# Nanobody variants against a Chitinophagaceae fibronectin type III domain-containing protein

Target, a fibronectin type III domain-containing protein from Chitinophagaceae: MKALILLTGIALFTSGFISNEFDRSSTAVEKKAKPSNQHFNYFRAHRMANDASLNWSVGNPMDAASFMILFSYDSQYWYEVETIPATGASVYKYRDVTCQPGTTHYKIVAIQKDLSTVESTVEVVKIVKRG

Starting nanobody, numbered sequentially along the chain: QVQLQESGGGLVQPGGSLRLSCAASGRYYNNFFMSWFRQAPGKEREFVAVAIGKSGIPFYADSVQGRFTVSRDDAKNTVYLQMNSLKPEDTAVYYCAIGRNIKDVEGYDYWGQGTQVTVSA

Modelled complex:
């Protein structure tokens, strides 16, 4: 029984008794770890010659532990480019020199010191090759 | 599809050491983390350690910090857990898992069968 099942709203048919925000009966439910308030202010990717230039910013830089840089060709199967440690900075840049000609999707996963994760939006870079 | 195979469990005395291995095969839809969890009798499954990314950046549960070392061989898609200074409280089935987040069991879609670690005099 999980009060956090805030899932749908319950919404609203309180058939005649308290709602479960009242289910403080169980202290065993302390999911504990306070969630990070992390968010991306932006994530941008653009072509730079045959490479992809990635730039992002986070709102709570001291909460971040590392950033996993991911690429995909279909936004379904994601592969790691690299995972870099957070430095306490709010702004980051990364140049992916391993991308192939064609269309590459990118996203960043920010890994917080409390080990929660936050994902950026997806950015798309097109590398045109004459071959 | 995805298969995870743990090995290296066994019986050991307090203060002893064991090294667990987990090899993964297959493709994982939108899952990024390969972690160790454990479940002691009568308890919920809990996070132990993760080696994040190709470089193997480690994070540990507080209860094992300083005693366990997690590492990764990216070429073999294998994660290791070196367990030193073992205590009876470390007795559990240890699981390798692949998931979408790090510490929350519900974020893990793929699990191995587990390997038993028993620490007893």
């Amino acid at each position: 029984m999980k009060a956090l099942i805030l899932l749908t709203g319950i919404a609203l048919f309180t058939s005649g008794f308290i709602s479960n925000e009242f289910d403080r009966s169980s202290t065993a439910v302390e999911k504990k770890a306070k969630p990070s308030n992390q968010h991306f202010n932006y994530f941008r990717a653009h072509r730079m010659a045959n490479d992809a230039s990635l730039n992002w910013s986070v709102g709570n830089p001291m909460d971040a532990a590392s950033f996993m840089i991911l690429f995909s060709y279909d936004s379904q199967y994601w592969y790691e480019v690299e995972t870099i440690p957070a430095t306490g900075a709010s702004v980051y840049k990364y140049r992916d020199v391993t991308c192939q000609p064609g269309t590459t999707h990118y996203k960043i996963v920010a890994i917080q010191k409390d080990l929660s994760t936050v994902e950026s939006t997806v950015e798309v870079v097109k590398i045109v090759k004459r071959g | 599809q995805v298969q995870l195979q743990e090995s290296g469990g066994g019986l050991v005395q307090p203060g002893g050491s064991l090294r667990l291995s987990c090899a993964a095969s297959g493709r994982y839809y939108n899952n990024f983390f390969m972690s160790w969890f454990r479940q002691a009798p009568g308890k919920e499954r809990e996070f132990v350690a993760v080696a994040i990314g190709k470089s193997g950046i480690p994070f540990y549960a507080d209860s094992v910090q300083g005693r366990f070392t997690v590492s990764r061989d990216d070429a073999k898609n294998t994660v290791y857990l070196q367990m030193n200074s073992l205590k009876p409280e470390d007795t559990a089935v240890y699981y390798c898992a692949i998931g979408r987040n790090i510490k929350d069991v519900e974020g893990y879609d793929y699990w191995g069968q587990g390997t038993q670690v028993t620490v007893s005099a």

All structures and effects were computed, not measured, with each outcome drawn from a comparison of predicted interfaces.

## 1. F33→G, G53→N, K54→P and S55→D

This variant, changed in CDR1 and CDR2, was predicted to bind far worse than the working design, at this point the starting sequence. It could not be placed reliably on the target. Binder F33 had rested against target I111 and T117, while K54 had hydrogen-bonded to target E80. Glycine removed the ring, and proline has neither lysine's charge nor a backbone NH, but no single change could be blamed.

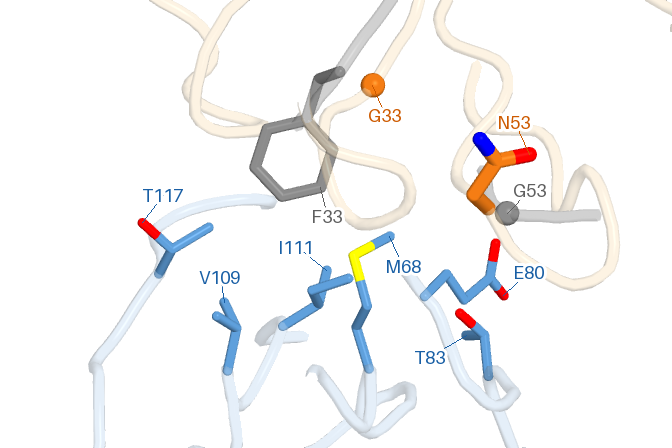
F33→G and G53→N on the earlier pose near target M68, E80, T83 and I111, with old side chains gray, new ones orange and target residues blue. Dashes in these pictures mark polar contacts in a single prediction; some don't hold up in repeat predictions, and the text doesn't count them.

## 2. N30→D

The predicted binding outcome for N30→D in CDR1 was a wash, so the working design stood. The asparagine had only grazed the target. In a shifted pose, the aspartate formed a backbone hydrogen bond with target Q76, leaned on W78 and made a salt bridge with K107. It also came near the target's negatively charged E119, which may have offset those gains.

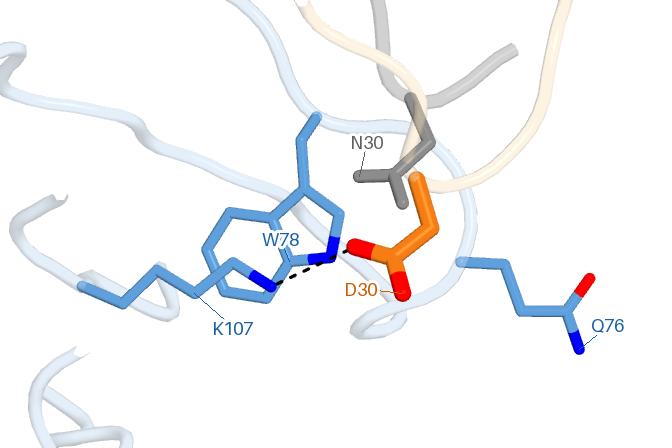
N30→D with target Q76, W78 and K107.

## 3. F33→S

Predicted affinity following F33→S in CDR1 fell sharply relative to the working design. No reliable binding position emerged. A small, polar serine could hardly cover target I111 and T117 as the ring had, which suggested that losing F33 would have been enough to explain variant 1.

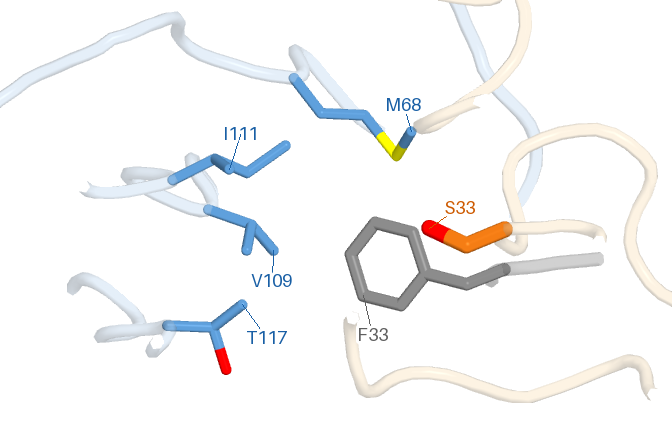
F33→S on the earlier pose, with target M68, V109, I111 and T117.

## 4. N31→D

In summary, N31→D in CDR1 was predicted to be neutral, and it was not kept. The binder moved somewhat, but neither residue held a lasting contact with the target, so the added charge had no evident partner.

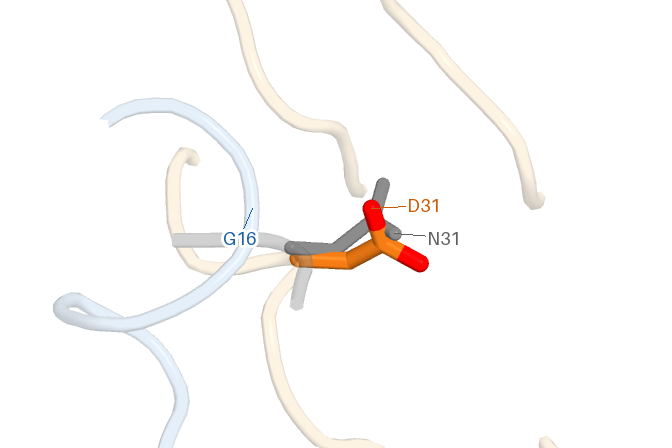
N31→D with the old binder overlaid on the new pose, near target G16.

## 5. I102→Y

Carrying I102→Y in CDR3, the modelled complex appeared far less stable than with the working design. The binder's position became uncertain. The isoleucine had sat against target strand residues L115 and T117, where a longer, rigid ring with a polar tip probably did not fit.

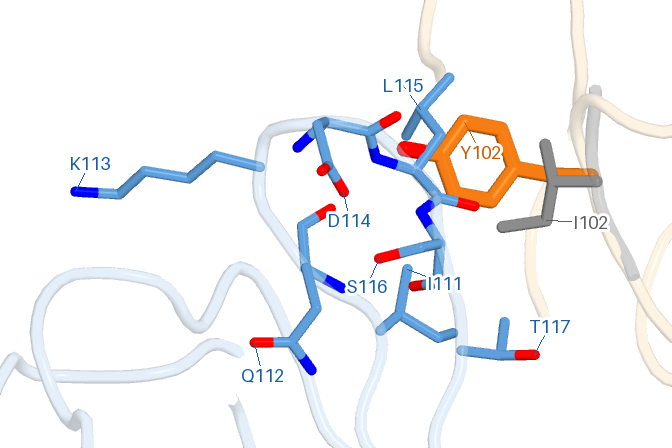
I102→Y on the earlier pose, with target I111, L115 and T117.

## 6. Y29→W, F32→L, S55→D and F59→H

This variant's predicted binding fell short of the working design's. In CDR1, W29 kept target Y77 but lost Q76, and L32 kept L70 but lost M68 and W78. In CDR2, D55 gave up a faint contact with target T83, and H59 held L115 but not A65. Thinner hydrophobic coverage was a plausible cause, though the changes were not separated.

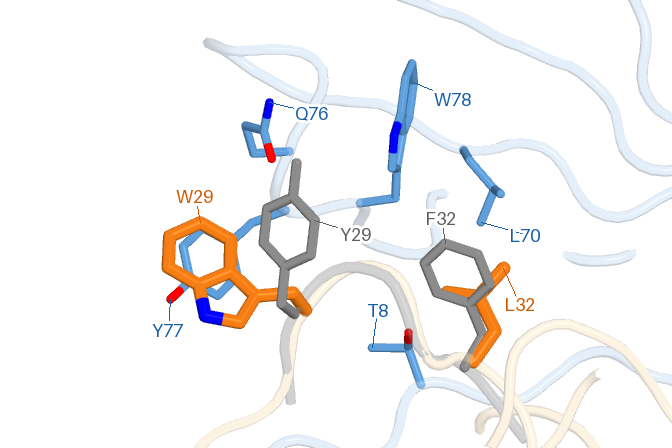
F32→L and Y29→W with the old binder overlaid on the new pose, near target L70, Q76, Y77 and W78.

## 7. Y29→S

Against the working design, the computed result for Y29→S in CDR1 was a draw, and tyrosine stayed. Its ring had lain against target loop residues Q76 and Y77. Serine still reached Y77 and hydrogen-bonded to the backbone of Q76, so a large side chain seemed unnecessary here.

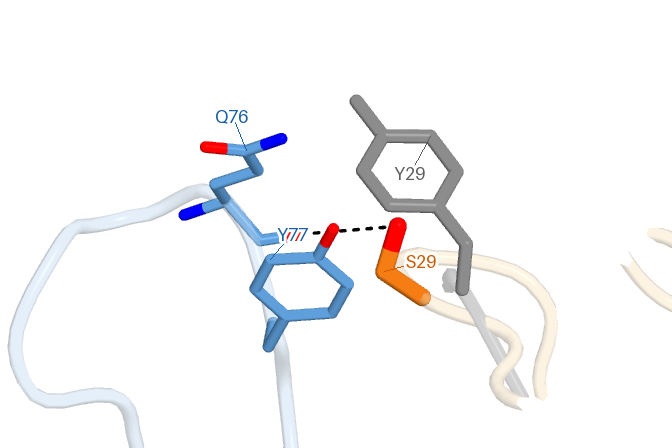
Y29→S with target Q76 and Y77.

## 8. Y28→I, R100→K, N101→H and I102→V

Predicted affinity was maintained after these changes, and the working design stood. In CDR3, V102 kept target L115, but all three new residues lost touch with T117. In CDR1, position 28 traded a glancing contact with target Y77 for one with Y79, and binder N30 gained hydrogen bonds to the backbone of target Q76 and W78. Gains and losses may have cancelled.

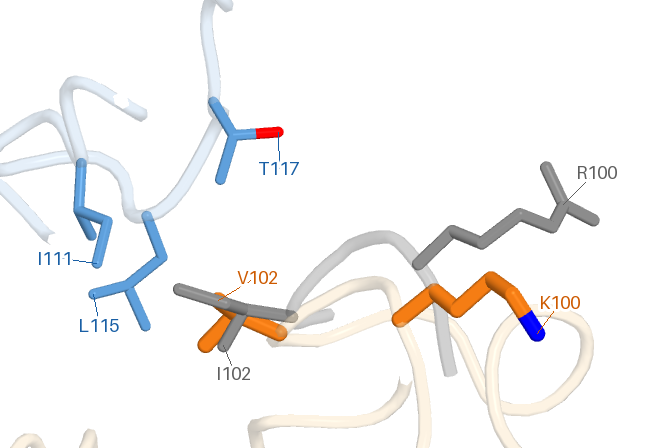
I102→V and R100→K with target I111, L115 and T117.

## 9. I52→V

I52→V in CDR2 amounted to a predicted improvement and entered the working design. Valine, one carbon smaller, preserved the contact with target I111, and the binder resettled so that its F59 reached I111 too. The shorter side chain may have let the hydrophobic surfaces fit more closely.

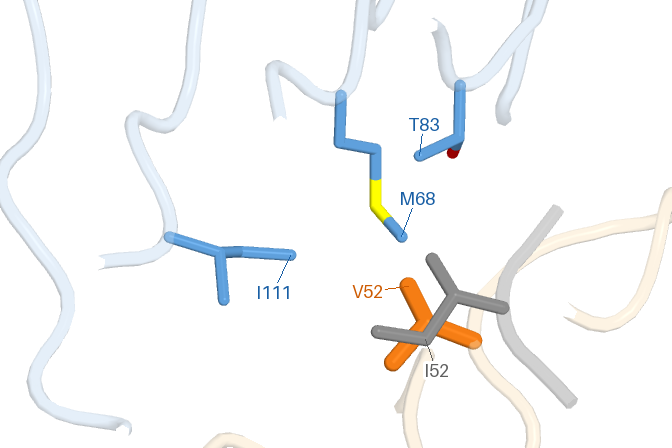
I52→V with target M68, T83 and I111.

## 10. V52→F

With V52→F in CDR2, the modelled complex looked much less stable than with the working design. The ring touched more of the target, adding M68 and T83 to I111, and binder K54 gained a hydrogen bond to the backbone of target V81. The binder also shifted, however. Since valine had beaten isoleucine, the likeliest reading was that this site had little room.

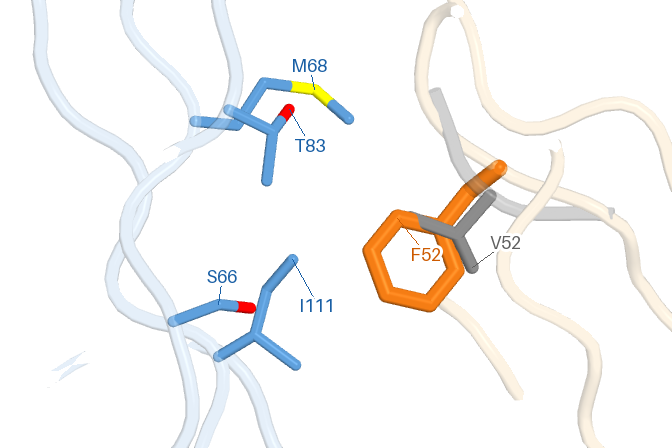
V52→F with the old binder overlaid on the new pose, near target S66, M68, T83 and I111.

## 11. N31→D

Now combined with V52, the CDR1 change N31→D was predicted to outperform the working design and was carried forward. Position 31 still had no consistent partner, although binder I57 picked up target P85 as the pose adjusted. The contacts did not explain why a previously neutral change helped here.

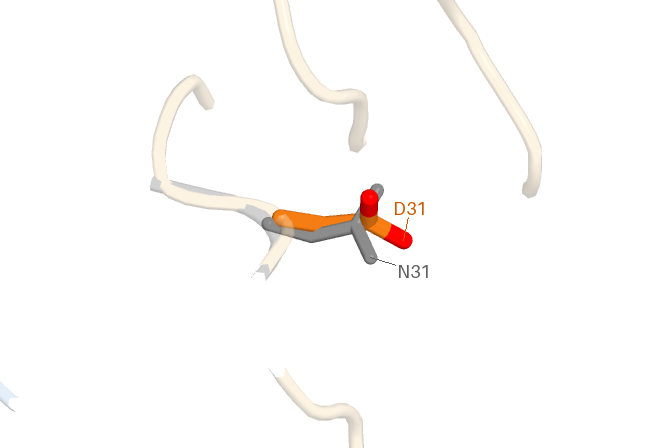
N31→D, with no target residue near enough to be drawn.

## 12. Y29→G, N30→D, N101→I and Y108→M

The predicted binding outcome was a gain, and this variant became the working design. CDR1 rearranged along the target, with G29 only skimming Y77 and W78. Binder D30 paired backbone to backbone with target W78, lay against Y79 and E80, and hydrogen-bonded to the backbone of E80 despite their like charges. Binder R27 and Y28 engaged target Y77, and D31 reached L70, while binder F32 let go of target M68, L70 and W78.

In CDR3, I101 brushed target A33 and T117, and M108 stayed clear. The gain seemed to come from the new CDR1 arrangement, but this variant alone could not apportion credit.

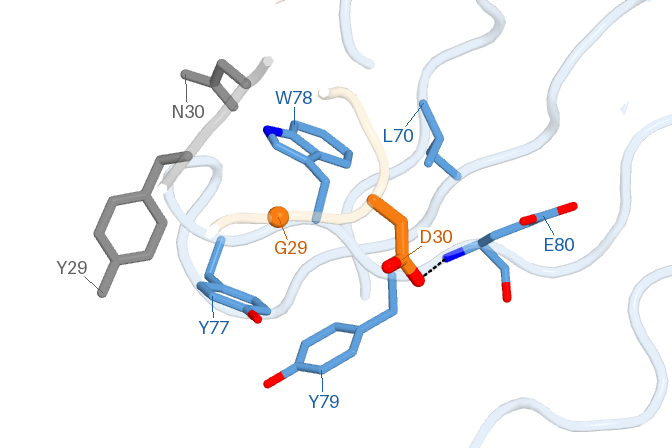
N30→D and Y29→G with the old binder overlaid on the new pose, near target L70 and Y77 to E80.

## 13. G53→T

Following G53→T in CDR2, predicted affinity dropped below that of the working design. Threonine pressed against target M68, E80 and T83, which glycine had only just reached. Other contacts were lost: binder D31 with target L70, V52 with I111, and I57 with T83. The added bulk probably propped its neighbours off the surface, outweighing a new hydrogen bond from the backbone of binder R100 to target T117.

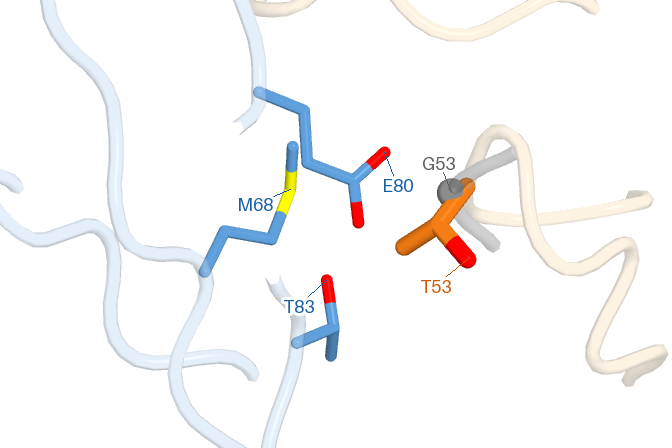
G53→T with target M68, E80 and T83.

## 14. D30→S, G53→R, F59→L and E106→R

Together, these changes across all three CDRs were a major predicted setback. No dependable complex was obtained. They altered D30, which had lain along target W78 to E80, and removed the F59 ring from target A65 and L115. They also put arginine where even threonine had seemed too large, and a positive charge near target K31. Any of these could have contributed.

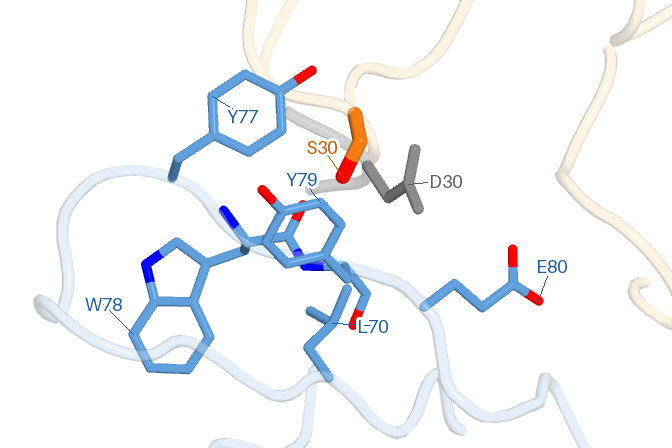
D30→S on the earlier pose, with target L70 and Y77 to E80.

## 15. G29→V

Carrying G29→V in CDR1, the predicted complex appeared far less stable than with the working design. Valine made no lasting contact of its own. Binder R27 and Y28 came away from target Y77, and D30 lost its backbone pairing with W78. A branched side chain may have prevented the loop shape that glycine allowed.

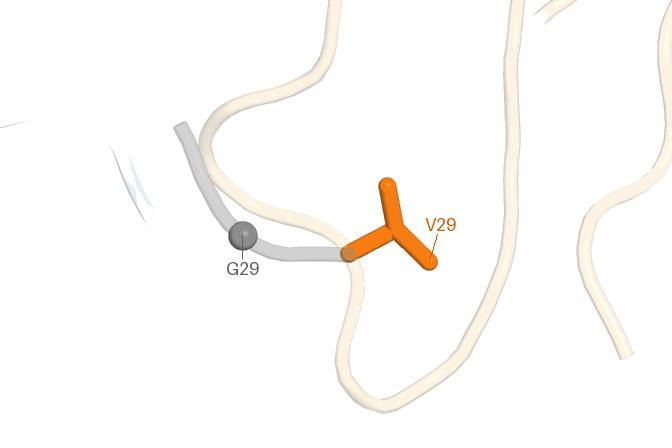
G29→V with the old binder overlaid on the new pose and no target residue near enough to be drawn.

## 16. Y28→R, K54→A, I57→E and R100→N

This variant was predicted to underperform the working design by a wide margin. In CDR1, R28 lost the backbone hydrogen bond to target Y77, and D30 lost its bonds to W78 and E80, while F32 returned to its earlier partners. In CDR2, A54 kept a backbone hydrogen bond to target E80 but no longer lay against it, and charged E57 left T83. A new bond from the backbone of N100 in CDR3 to target T117 evidently did not compensate. The individual effects remained unresolved.

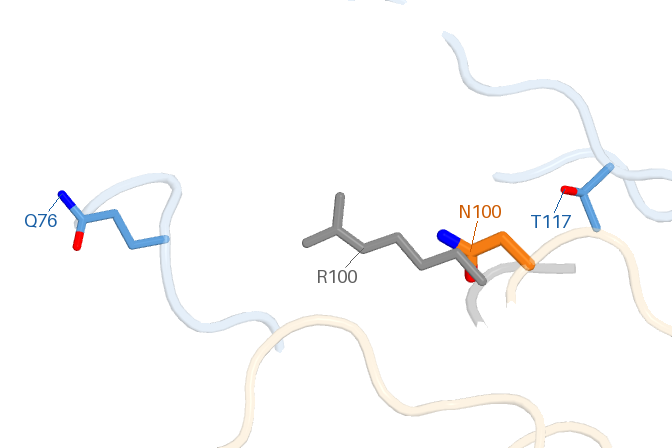
R100→N with target Q76 and T117.

## 17. G29→Y

The computed outcome for G29→Y, which restored the original CDR1 residue, was a large loss against the working design. The ring met target Y77 and Y79, but binder R27 and Y28 lost Y77, and D31 lost L70. As with valine, a side chain here seemed to disturb the rearranged loop, pointing to glycine as important within the set adopted in variant 12.

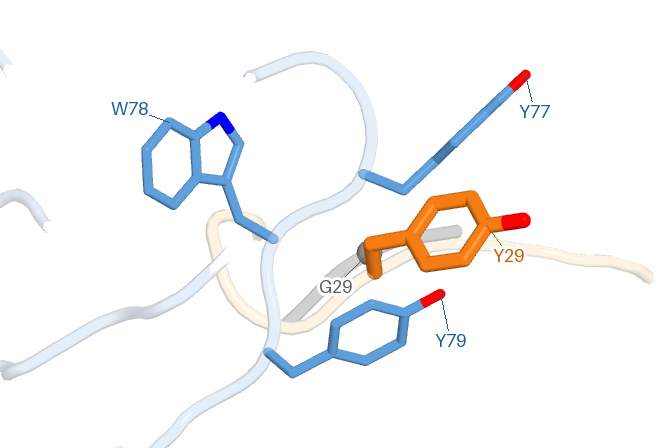
G29→Y with the old binder overlaid on the new pose, near target Y77, W78 and Y79.

## Final design and what the target favored

The best design was variant 12: QVQLQESGGGLVQPGGSLRLSCAASGRYGDDFFMSWFRQAPGKEREFVAVAVGKSGIPFYADSVQGRFTVSRDDAKNTVYLQMNSLKPEDTAVYYCAIGRIIKDVEGMDYWGQGTQVTVSA

It carried Y29→G, N30→D, N31→D, I52→V, N101→I and Y108→M. Its interface was modelled with confidence, and it was predicted to bind far better than the starting nanobody.

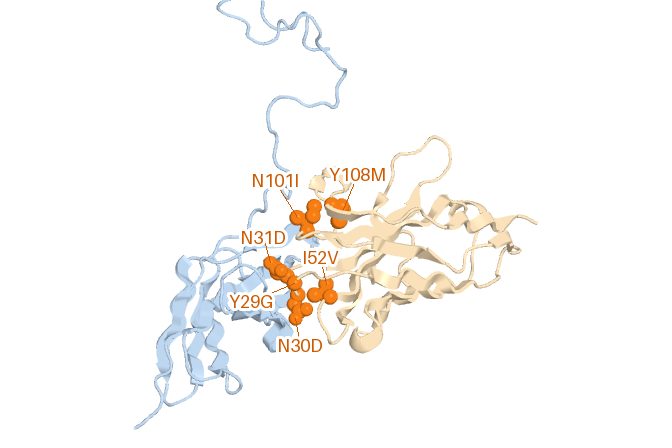
The whole final complex, with the target pale blue, the binder pale orange and side chains that differ from the start as orange spheres.

The predictions favored well-fitted hydrophobic side chains over the target's strand residues M68, I111, L115 and T117. Binder F33 and I102 covered this surface along with V52, F59 and framework F47. Position 33 favored its ring over serine, 52 a small aliphatic residue, and 102 an aliphatic residue over tyrosine. Beside them, glycine suited position 53, with K54 against target E80 and I57 against T83.

Along target Y77 to E80, the predictions favored backbone hydrogen bonds from binder Y28 and D30, apparently enabled by glycine at 29. In the final model, binder D31 formed a salt bridge with target K107, and binder K103 and D104 bonded to the backbone of target D114 and K34. Both CDR1 aspartates sat near target glutamates, so more negative charge there would not obviously help.

The changes to avoid, on these predictions, were stripping the ring from 33 and adding bulk at 52, 53, 102 or, once CDR1 had rearranged, 29. Larger residues sometimes touched more of the target themselves while the interface as a whole fared worse.